# Nanobody substitutions against a bacterial acetyltransferase

The target was bacterial [ribosomal protein bS18]-alanine N-acetyltransferase.

Target sequence: MNIRASEETDLARILQIENSVFQNSAWTRAMISDELTLNVDRKTWVIDSNKELVGYCMLRYGPNEVHLVNMAVDPSLQKMGIGKKLLIHFLDNIPKYSSAYLEVKRGNFPAIKLYLNAGFKDISIREGYYPDGEDAIVMCLNK

Starting nanobody (VHH), numbered sequentially: QVQLQESGGGLVQAGGSLRLSCAASGNTDIFGGMGWYRQAPGKEREFVAAILRLGLTIYADSVKGRFTISRDNAKNTVYLQMNSLKPEDTAVYYCASLDGKYWGQGTQVTVSS

Predicted complex (target, then binder):
Amino acid sequence: MNIRASEETDLARILQIENSVFQNSAWTRAMISDELTLNVDRKTWVIDSNKELVGYCMLRYGPNEVHLVNMAVDPSLQKMGIGKKLLIHFLDNIPKYSSAYLEVKRGNFPAIKLYLNAGFKDISIREGYYPDGEDAIVMCLNK
Amino acid sequence: QVQLQESGGGLVQAGGSLRLSCAASGNTDIFGGMGWYRQAPGKEREFVAAILRLGLTIYADSVKGRFTISRDNAKNTVYLQMNSLKPEDTAVYYCASLDGKYWGQGTQVTVSS
């Protein structure tokens, strides 16, 4: 498996995974395209398996912090530790003394466990954060 | 090191209740959250409930509304109150730290029909 920076030509495959994983909560084509545009305040890492993109994580940068704003893995491959590989890579590639932040659905324990194992800790809850009314757990990791 | 010890298991009739306890001893400054898991004969271990560092609770769909996880920080103990028990709840129940580093030995829960 190979982790690389995204390219604008990855859009179609990323959208396929995005819609498969998130369905009605998926980001739009325009939102994904905007995240893939080169900019100093954002980065998307992708992971290839057998020359096919199978996962991605999207990051936004601020002063001394980074926000994991979107992450997905092809559903057919989710038991292969791809999410963990993406997390380790992103955490290895942020500046020392940075804080990493994310929000996760309270009911998404597989993702919560993944983030806990990577060193994230719950720091607050945002009630009714998601469109379906579900709470978000805010998690943070300090480098 | 942290040691986890479950207690409170046993035999109970369907529709009955049990309260499991998980006492933690040793250095407790590493508790990022605690959980209960269970393993039925011939099946893989599955998640039951978790309580996170700030006290947020999470439940598997199969137990939501019937089971309640709670914590007593003064006693370093996590509890699982199991109500309306069903035969399919029969399993060995394990408490564990959510980072996966520490596991209890397990306590048997058997629910007869």

All structures and effects on binding were computed predictions, and none was measured.

## The CDR2 and CDR3 loops

The first mutant of the binder had histidine in place of Leu54 and tyrosine in place of Ile58 in CDR2, with asparagine in place of Asp99 in CDR3. The starting template had no reliable pose, so the old contacts were unknown. The substitutions reduced predicted affinity. The mutant could not be placed reliably either, leaving the result unexplained.

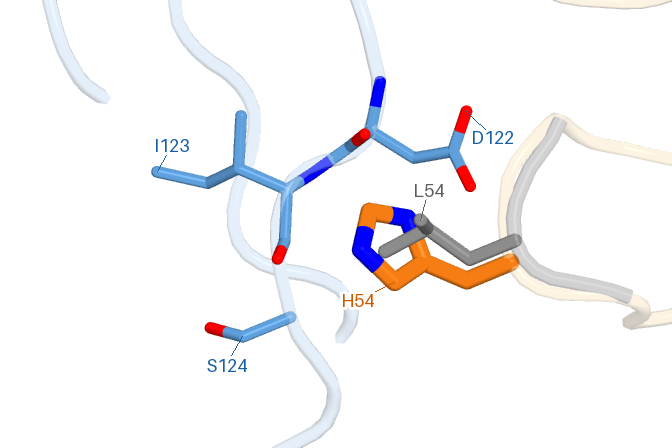
Histidine in place of Leu54 near target Asp122, Ile123 and Ser124, with the old side chain gray, the new one orange and target residues blue. Here and below, any dashes link polar atoms that lie close in one sampled model; the text counts only contacts that most of the models share.

Next came asparagine in place of Leu54 and serine in place of Thr57, CDR2 residues with no known partners. It seemed that the pair left predicted affinity lower. The pose stayed uncertain and offered no reason.

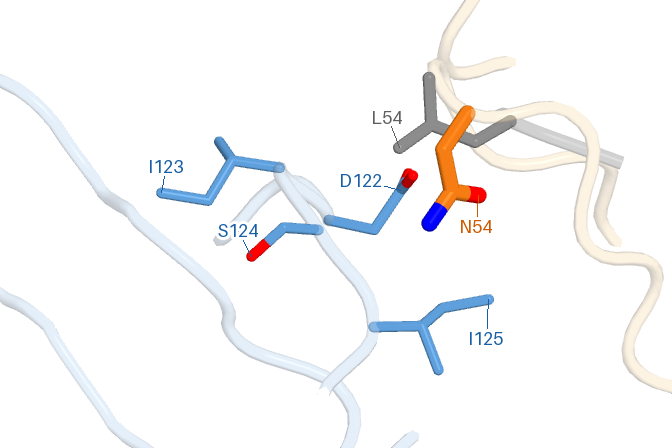
Asparagine in place of Leu54, with target Asp122, Ile123, Ser124 and Ile125.

Valine in place of Leu54 was then tried alone on the same unplaced template. Its predicted consequence was that binding worsened. Valine is shorter and branches nearer the backbone, but no dependable pose linked this to a contact.

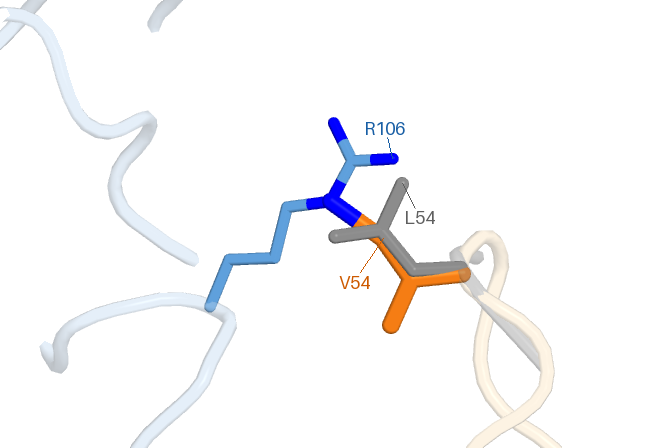
Valine in place of Leu54, with target Arg106 and the old binder laid onto the new pose.

The next mutant had valine in place of Leu98 and threonine in place of Asp99, both in CDR3 and without assignable contacts. With these made, binding was expected to improve, and the mutant became the template. A credible pose emerged, with Val98 against target Phe109 and Leu116, and Thr99 against target Leu116 and Asn117. Compact, uncharged side chains may have suited this largely hydrophobic helical surface, though neither substitution was tested alone.

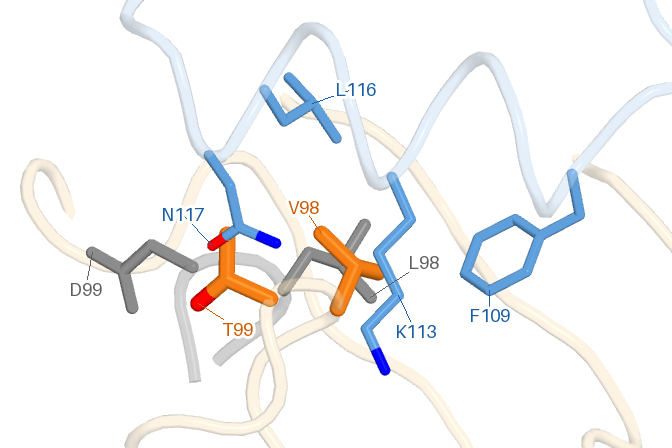
Valine in place of Leu98 and threonine in place of Asp99, with target Phe109, Lys113, Leu116 and Asn117.

## Around the target helix at Phe109 and Leu116

Asparagine in place of Gly33 in CDR1 was paired with tyrosine in place of Ile58. The glycine had no consistent partner, while the isoleucine touched target Phe109. The substitutions enhanced predicted affinity and were carried forward. Asn33 reached target Leu116, and Tyr58 lay against target Phe109 while hydrogen bonding to the backbone of target Arg106, plausibly anchoring the loop.

Neighbouring contacts shifted too. Binder Ala50 met target Phe109, binder Leu54 met target Ser124, and binder Arg53 exchanged its salt bridge with target Asp122 for a hydrogen bond from its own backbone. Binder Leu52 stopped packing against target Asp122, and binder Thr57 lost its backbone hydrogen bond to target Arg106.

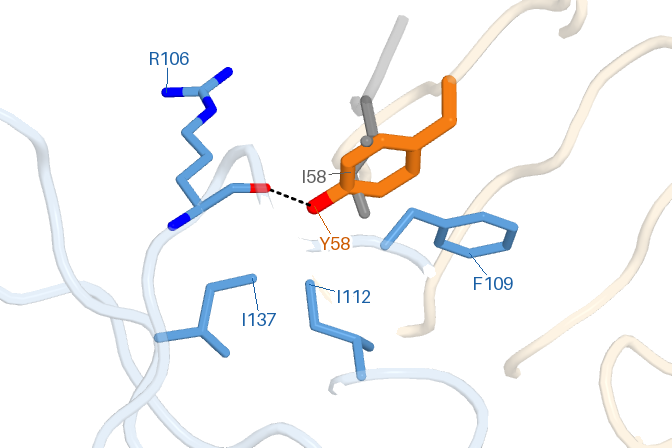
Tyrosine in place of Ile58, with target Arg106, Phe109, Ile112 and Ile137.

Phenylalanine in place of Asn33 came with tryptophan in place of Leu52 in CDR2. Asn33 had rested on target Leu116, and Leu52 had only grazed target Phe109, Ile112, Leu116, Asp122 and Ile137. The pair appeared to leave modelled affinity far lower. No reliable pose remained, perhaps because the aromatic rings needed more room than the interface allowed.

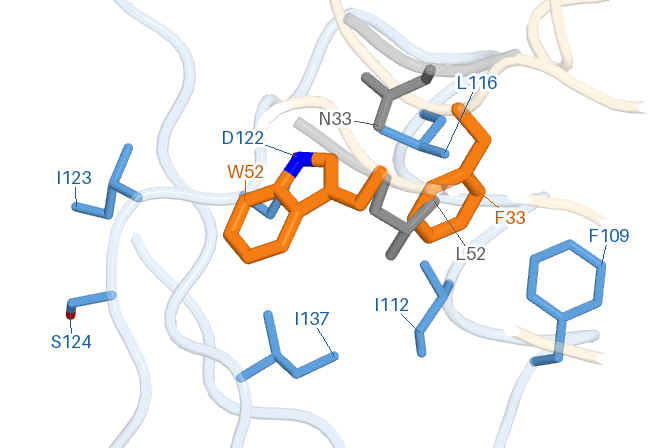
Tryptophan in place of Leu52 and phenylalanine in place of Asn33, laid onto the template's pose, with target Phe109, Ile112, Leu116, Asp122, Ile123, Ser124 and Ile137.

Another mutant had phenylalanine in place of Tyr58 and isoleucine in place of Val98. Tyr58 had engaged the target's Phe109 and Arg106 backbone, and Val98 its Leu116. The computed consequence was worse binding. Phe58 touched target Arg106, Phe109 and Ile112, Ile98 touched target Phe109 and Leu116, and binder Leu52 regained target Asp122. The added packing may not have repaid the lost hydroxyl's hydrogen bond, although Ile98 could also have contributed.

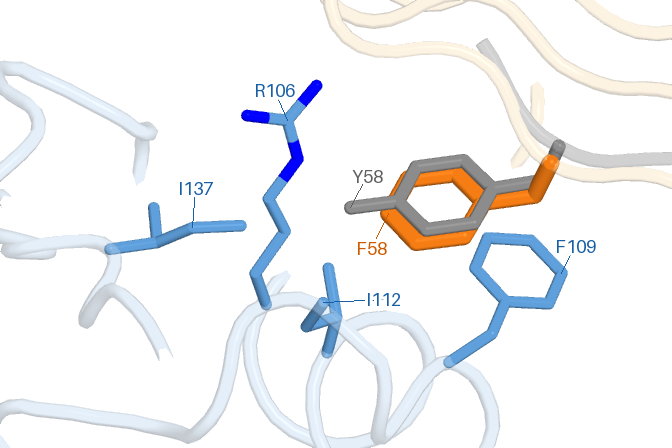
Phenylalanine in place of Tyr58, with target Arg106, Phe109, Ile112 and Ile137.

## CDR1, CDR2 and the target strands

Aspartate in place of Gly32 changed a CDR1 position with no lasting target contact. Once it was made, binding was predicted to improve, and it joined the template. Asp32 found no steady partner either, and binder Arg53 stopped packing against target Asp122. The contacts did not explain the gain, though replacing a flexible glycine might have steadied the loop.

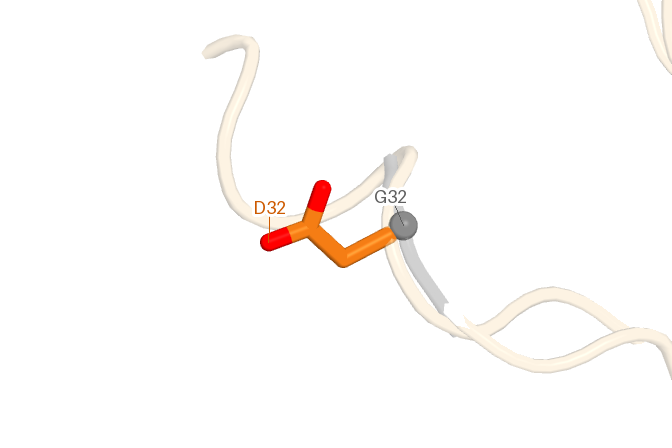
Aspartate in place of Gly32, with no target residue near enough to draw.

Phenylalanine in place of Leu52 was combined with isoleucine in place of Leu56. Leu52 had brushed target Phe109, Ile112, Leu116 and Asp122, while Leu56 sat against target Arg106, Ile125 and Ile137. The substitutions greatly reduced predicted affinity. Phe52 pressed on the residues that leucine had brushed, and Ile56 kept the same partners, but binder Ala50 lost target Phe109 and binder Leu54 lost target Ile125. The ring may have wedged its neighbours away from the target.

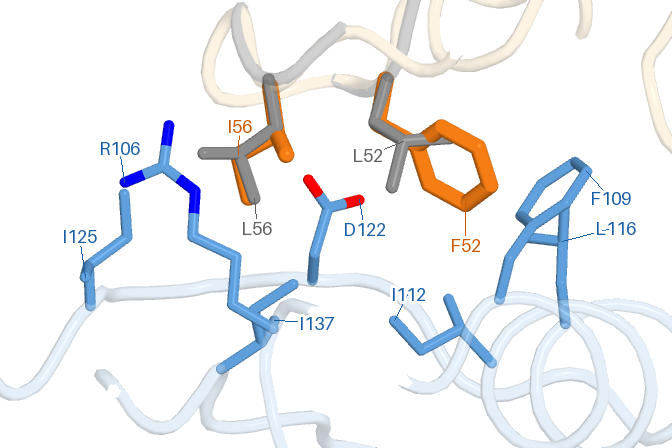
Isoleucine in place of Leu56 and phenylalanine in place of Leu52, with target Arg106, Phe109, Ile112, Leu116, Asp122, Ile125 and Ile137.

The following mutant carried leucine in place of Phe31, valine in place of Leu54 and valine in place of Leu56. Phe31, in CDR1, had no regular contact. Leu54 had lain along the target strand from Asp122 to Ile125, its backbone hydrogen bonded to Asp122, and Leu56 had touched target Arg106, Ile125 and Ile137. It seemed that these left predicted affinity higher, and the mutant became the template.

Both valines kept the leucines' contacts, and Leu31 remained without a partner. Binder Asn33 gained a hydrogen bond to target Asp122, and binder Leu52 settled against target Ile112. Smaller side chains possibly let the loops seat better. Since Val54 alone had fared worse on the starting template, any benefit from it presumably depended on context.

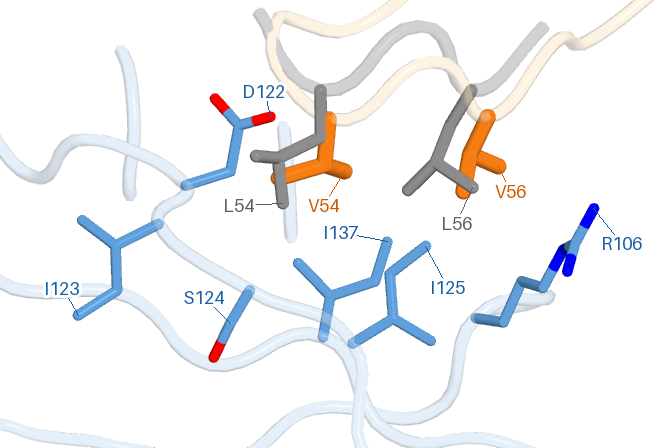
Valine in place of both Leu54 and Leu56, with target Arg106, Asp122, Ile123, Ser124, Ile125 and Ile137.

## Across the helix and strand surfaces

Asparagine in place of Leu52, valine in place of Tyr58 and glutamine in place of Val98 came together. On the target, the leucine had touched Ile112, the tyrosine Phe109 and the Arg106 backbone, and the old valine Phe109, Lys113 and Leu116. As a consequence, predicted binding worsened sharply. The binder could no longer be placed with confidence. Polar amides probably suited the hydrophobic helix face poorly, and valine could not supply tyrosine's side-chain hydrogen bond.

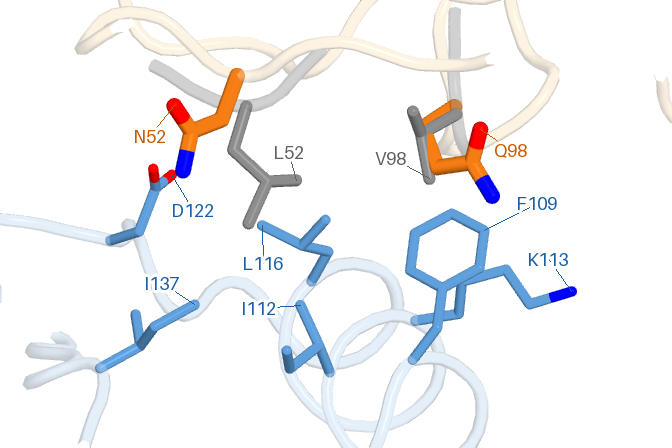
Glutamine in place of Val98 and asparagine in place of Leu52, laid onto the template's pose, with target Phe109, Ile112, Lys113, Leu116, Asp122 and Ile137.

Leucine in place of Asn33 accompanied phenylalanine in place of Tyr58. Asn33 had touched target Leu116 and hydrogen bonded to target Asp122, as Tyr58 had done with the target's Phe109 and Arg106 backbone. With both made, binding was expected to be severely compromised. Leu33 packed against target Phe109 and Leu116, and Phe58 against target Phe109 and Ile112, but both hydrogen bonds vanished.

Binder Arg53 also lost its bond to the target's Asp122 backbone, and binder Val98 left target Phe109 and Lys113. Target Lys121 gained a hydrogen bond with the backbone of binder Asp29 and a salt bridge with binder Asp32, which also reached target Leu116. These CDR1 contacts apparently could not replace the lost anchors.

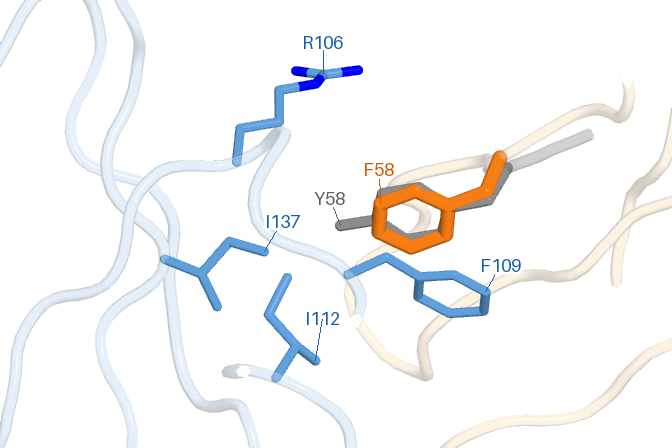
Phenylalanine in place of Tyr58, with target Arg106, Phe109, Ile112 and Ile137.

A CDR2 mutant had isoleucine in place of Ala50, asparagine in place of Arg53 and alanine in place of Val54. Ala50 had touched target Phe109, Arg53 and Val54 had hydrogen bonded to target Asp122, and Val54 had covered the strand through target Ile125. The substitutions strongly reduced computed affinity.

Ile50 still met target Phe109 and the hydrogen bonds survived, but Ala54 lost the strand packing. Binder Leu52 shifted from target Ile112 to Asp122, and binder Val98 lost target Phe109 and Lys113. Alanine was probably too short to cover the strand, though the other substitutions may have shared the blame.

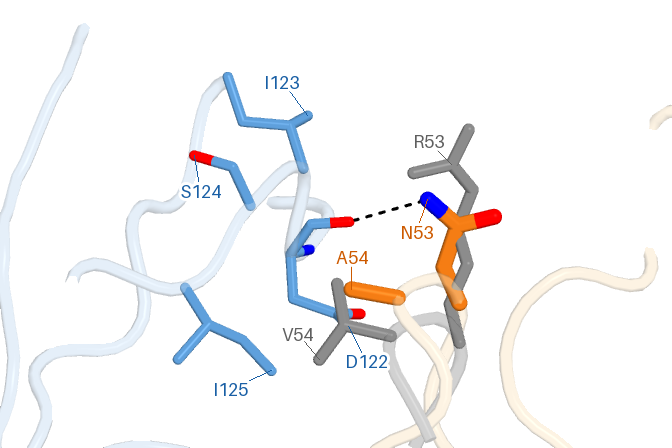
Alanine in place of Val54 and asparagine in place of Arg53, with target Asp122, Ile123, Ser124 and Ile125.

Isoleucine in place of Tyr58 restored the starting residue where tyrosine had engaged the target's Phe109 and Arg106 backbone. This appeared to leave predicted affinity lower. Ile58 kept only the Phe109 contact. Binder Asn33 lost its bond to target Asp122, binder Ala50 left target Phe109, binder Leu52 moved from target Ile112 to Asp122, and binder Arg53 leaned on target Lys121 and Asp122. This lone substitution isolated tyrosine's advantage, which likely included holding its neighbours in position.

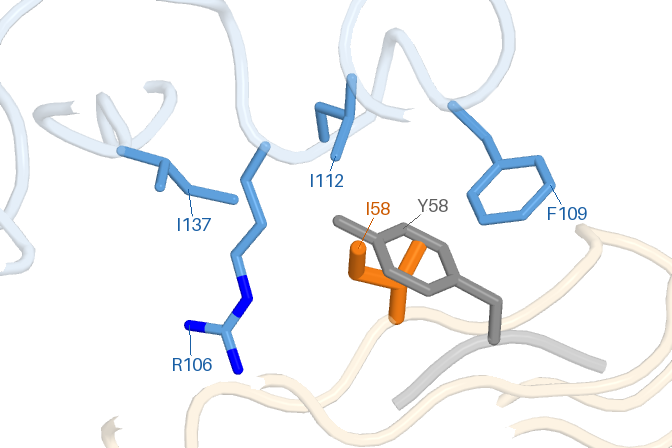
Isoleucine in place of Tyr58, with target Arg106, Phe109, Ile112 and Ile137.

Leucine in place of Asn33 was tried with aspartate in place of Leu52 and serine in place of Val54. On the target, the asparagine had contacted Leu116 and Asp122, the old leucine Ile112, and the valine Asp122 through Ile125. The predicted consequence was much worse binding. No trustworthy pose remained. Possible causes included lost hydrophobic packing and a negative charge brought near target Asp122.

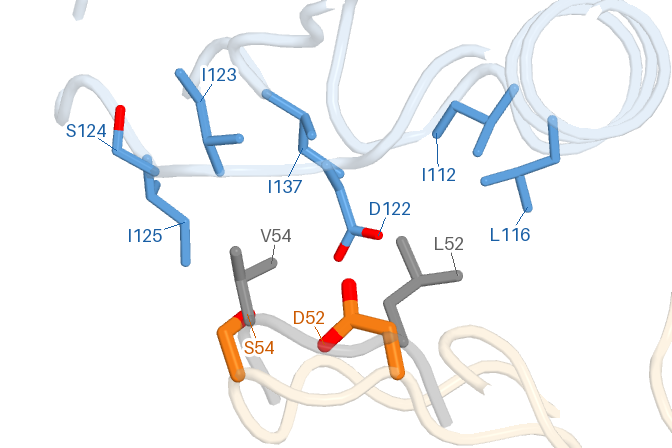
Serine in place of Val54 and aspartate in place of Leu52, laid onto the template's pose, with target Ile112, Leu116, Asp122, Ile123, Ser124, Ile125 and Ile137.

## The whole interface

The best design carried Leu31, Asp32, Asn33, Val54, Val56, Tyr58, Val98 and Thr99. It had a confidently modelled interface and was predicted to bind far better than the starting nanobody.

Final sequence: QVQLQESGGGLVQAGGSLRLSCAASGNTDILDNMGWYRQAPGKEREFVAAILRVGVTYYADSVKGRFTISRDNAKNTVYLQMNSLKPEDTAVYYCASVTGKYWGQGTQVTVSS

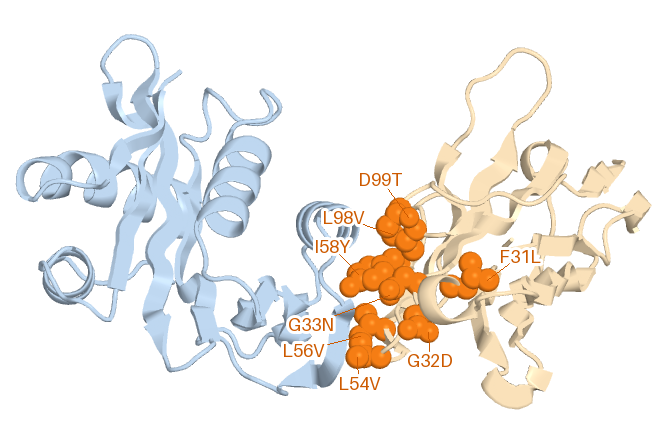
The final complex, with the target pale blue, the binder pale orange and side chains that differ from the start as orange spheres.

The predictions favored a binder that covered the target helix from Phe109 to Asn117 with framework Phe47 and modest, uncharged side chains at Ala50, Leu52, Val98 and Thr99. Against the target strands, they favored compact hydrophobic residues, Val54 and Val56. Hydrogen bonds complemented this packing, with binder Asn33, Arg53 and the Val54 backbone holding target Asp122. Tyrosine at binder position 58 offered both a ring for target Phe109 and a hydroxyl for the target's Arg106 backbone. Aspartate was preferred to glycine at binder position 32, despite having no steady contact.

The predictions disfavored mutants with aromatic or polar residues at binder position 52, larger hydrophobic residues at 33, alanine or polar residues at 54, glutamine at 98, or a replacement for Tyr58. Most of these came in combinations, so the evidence against any one substitution was less certain than the overall pattern.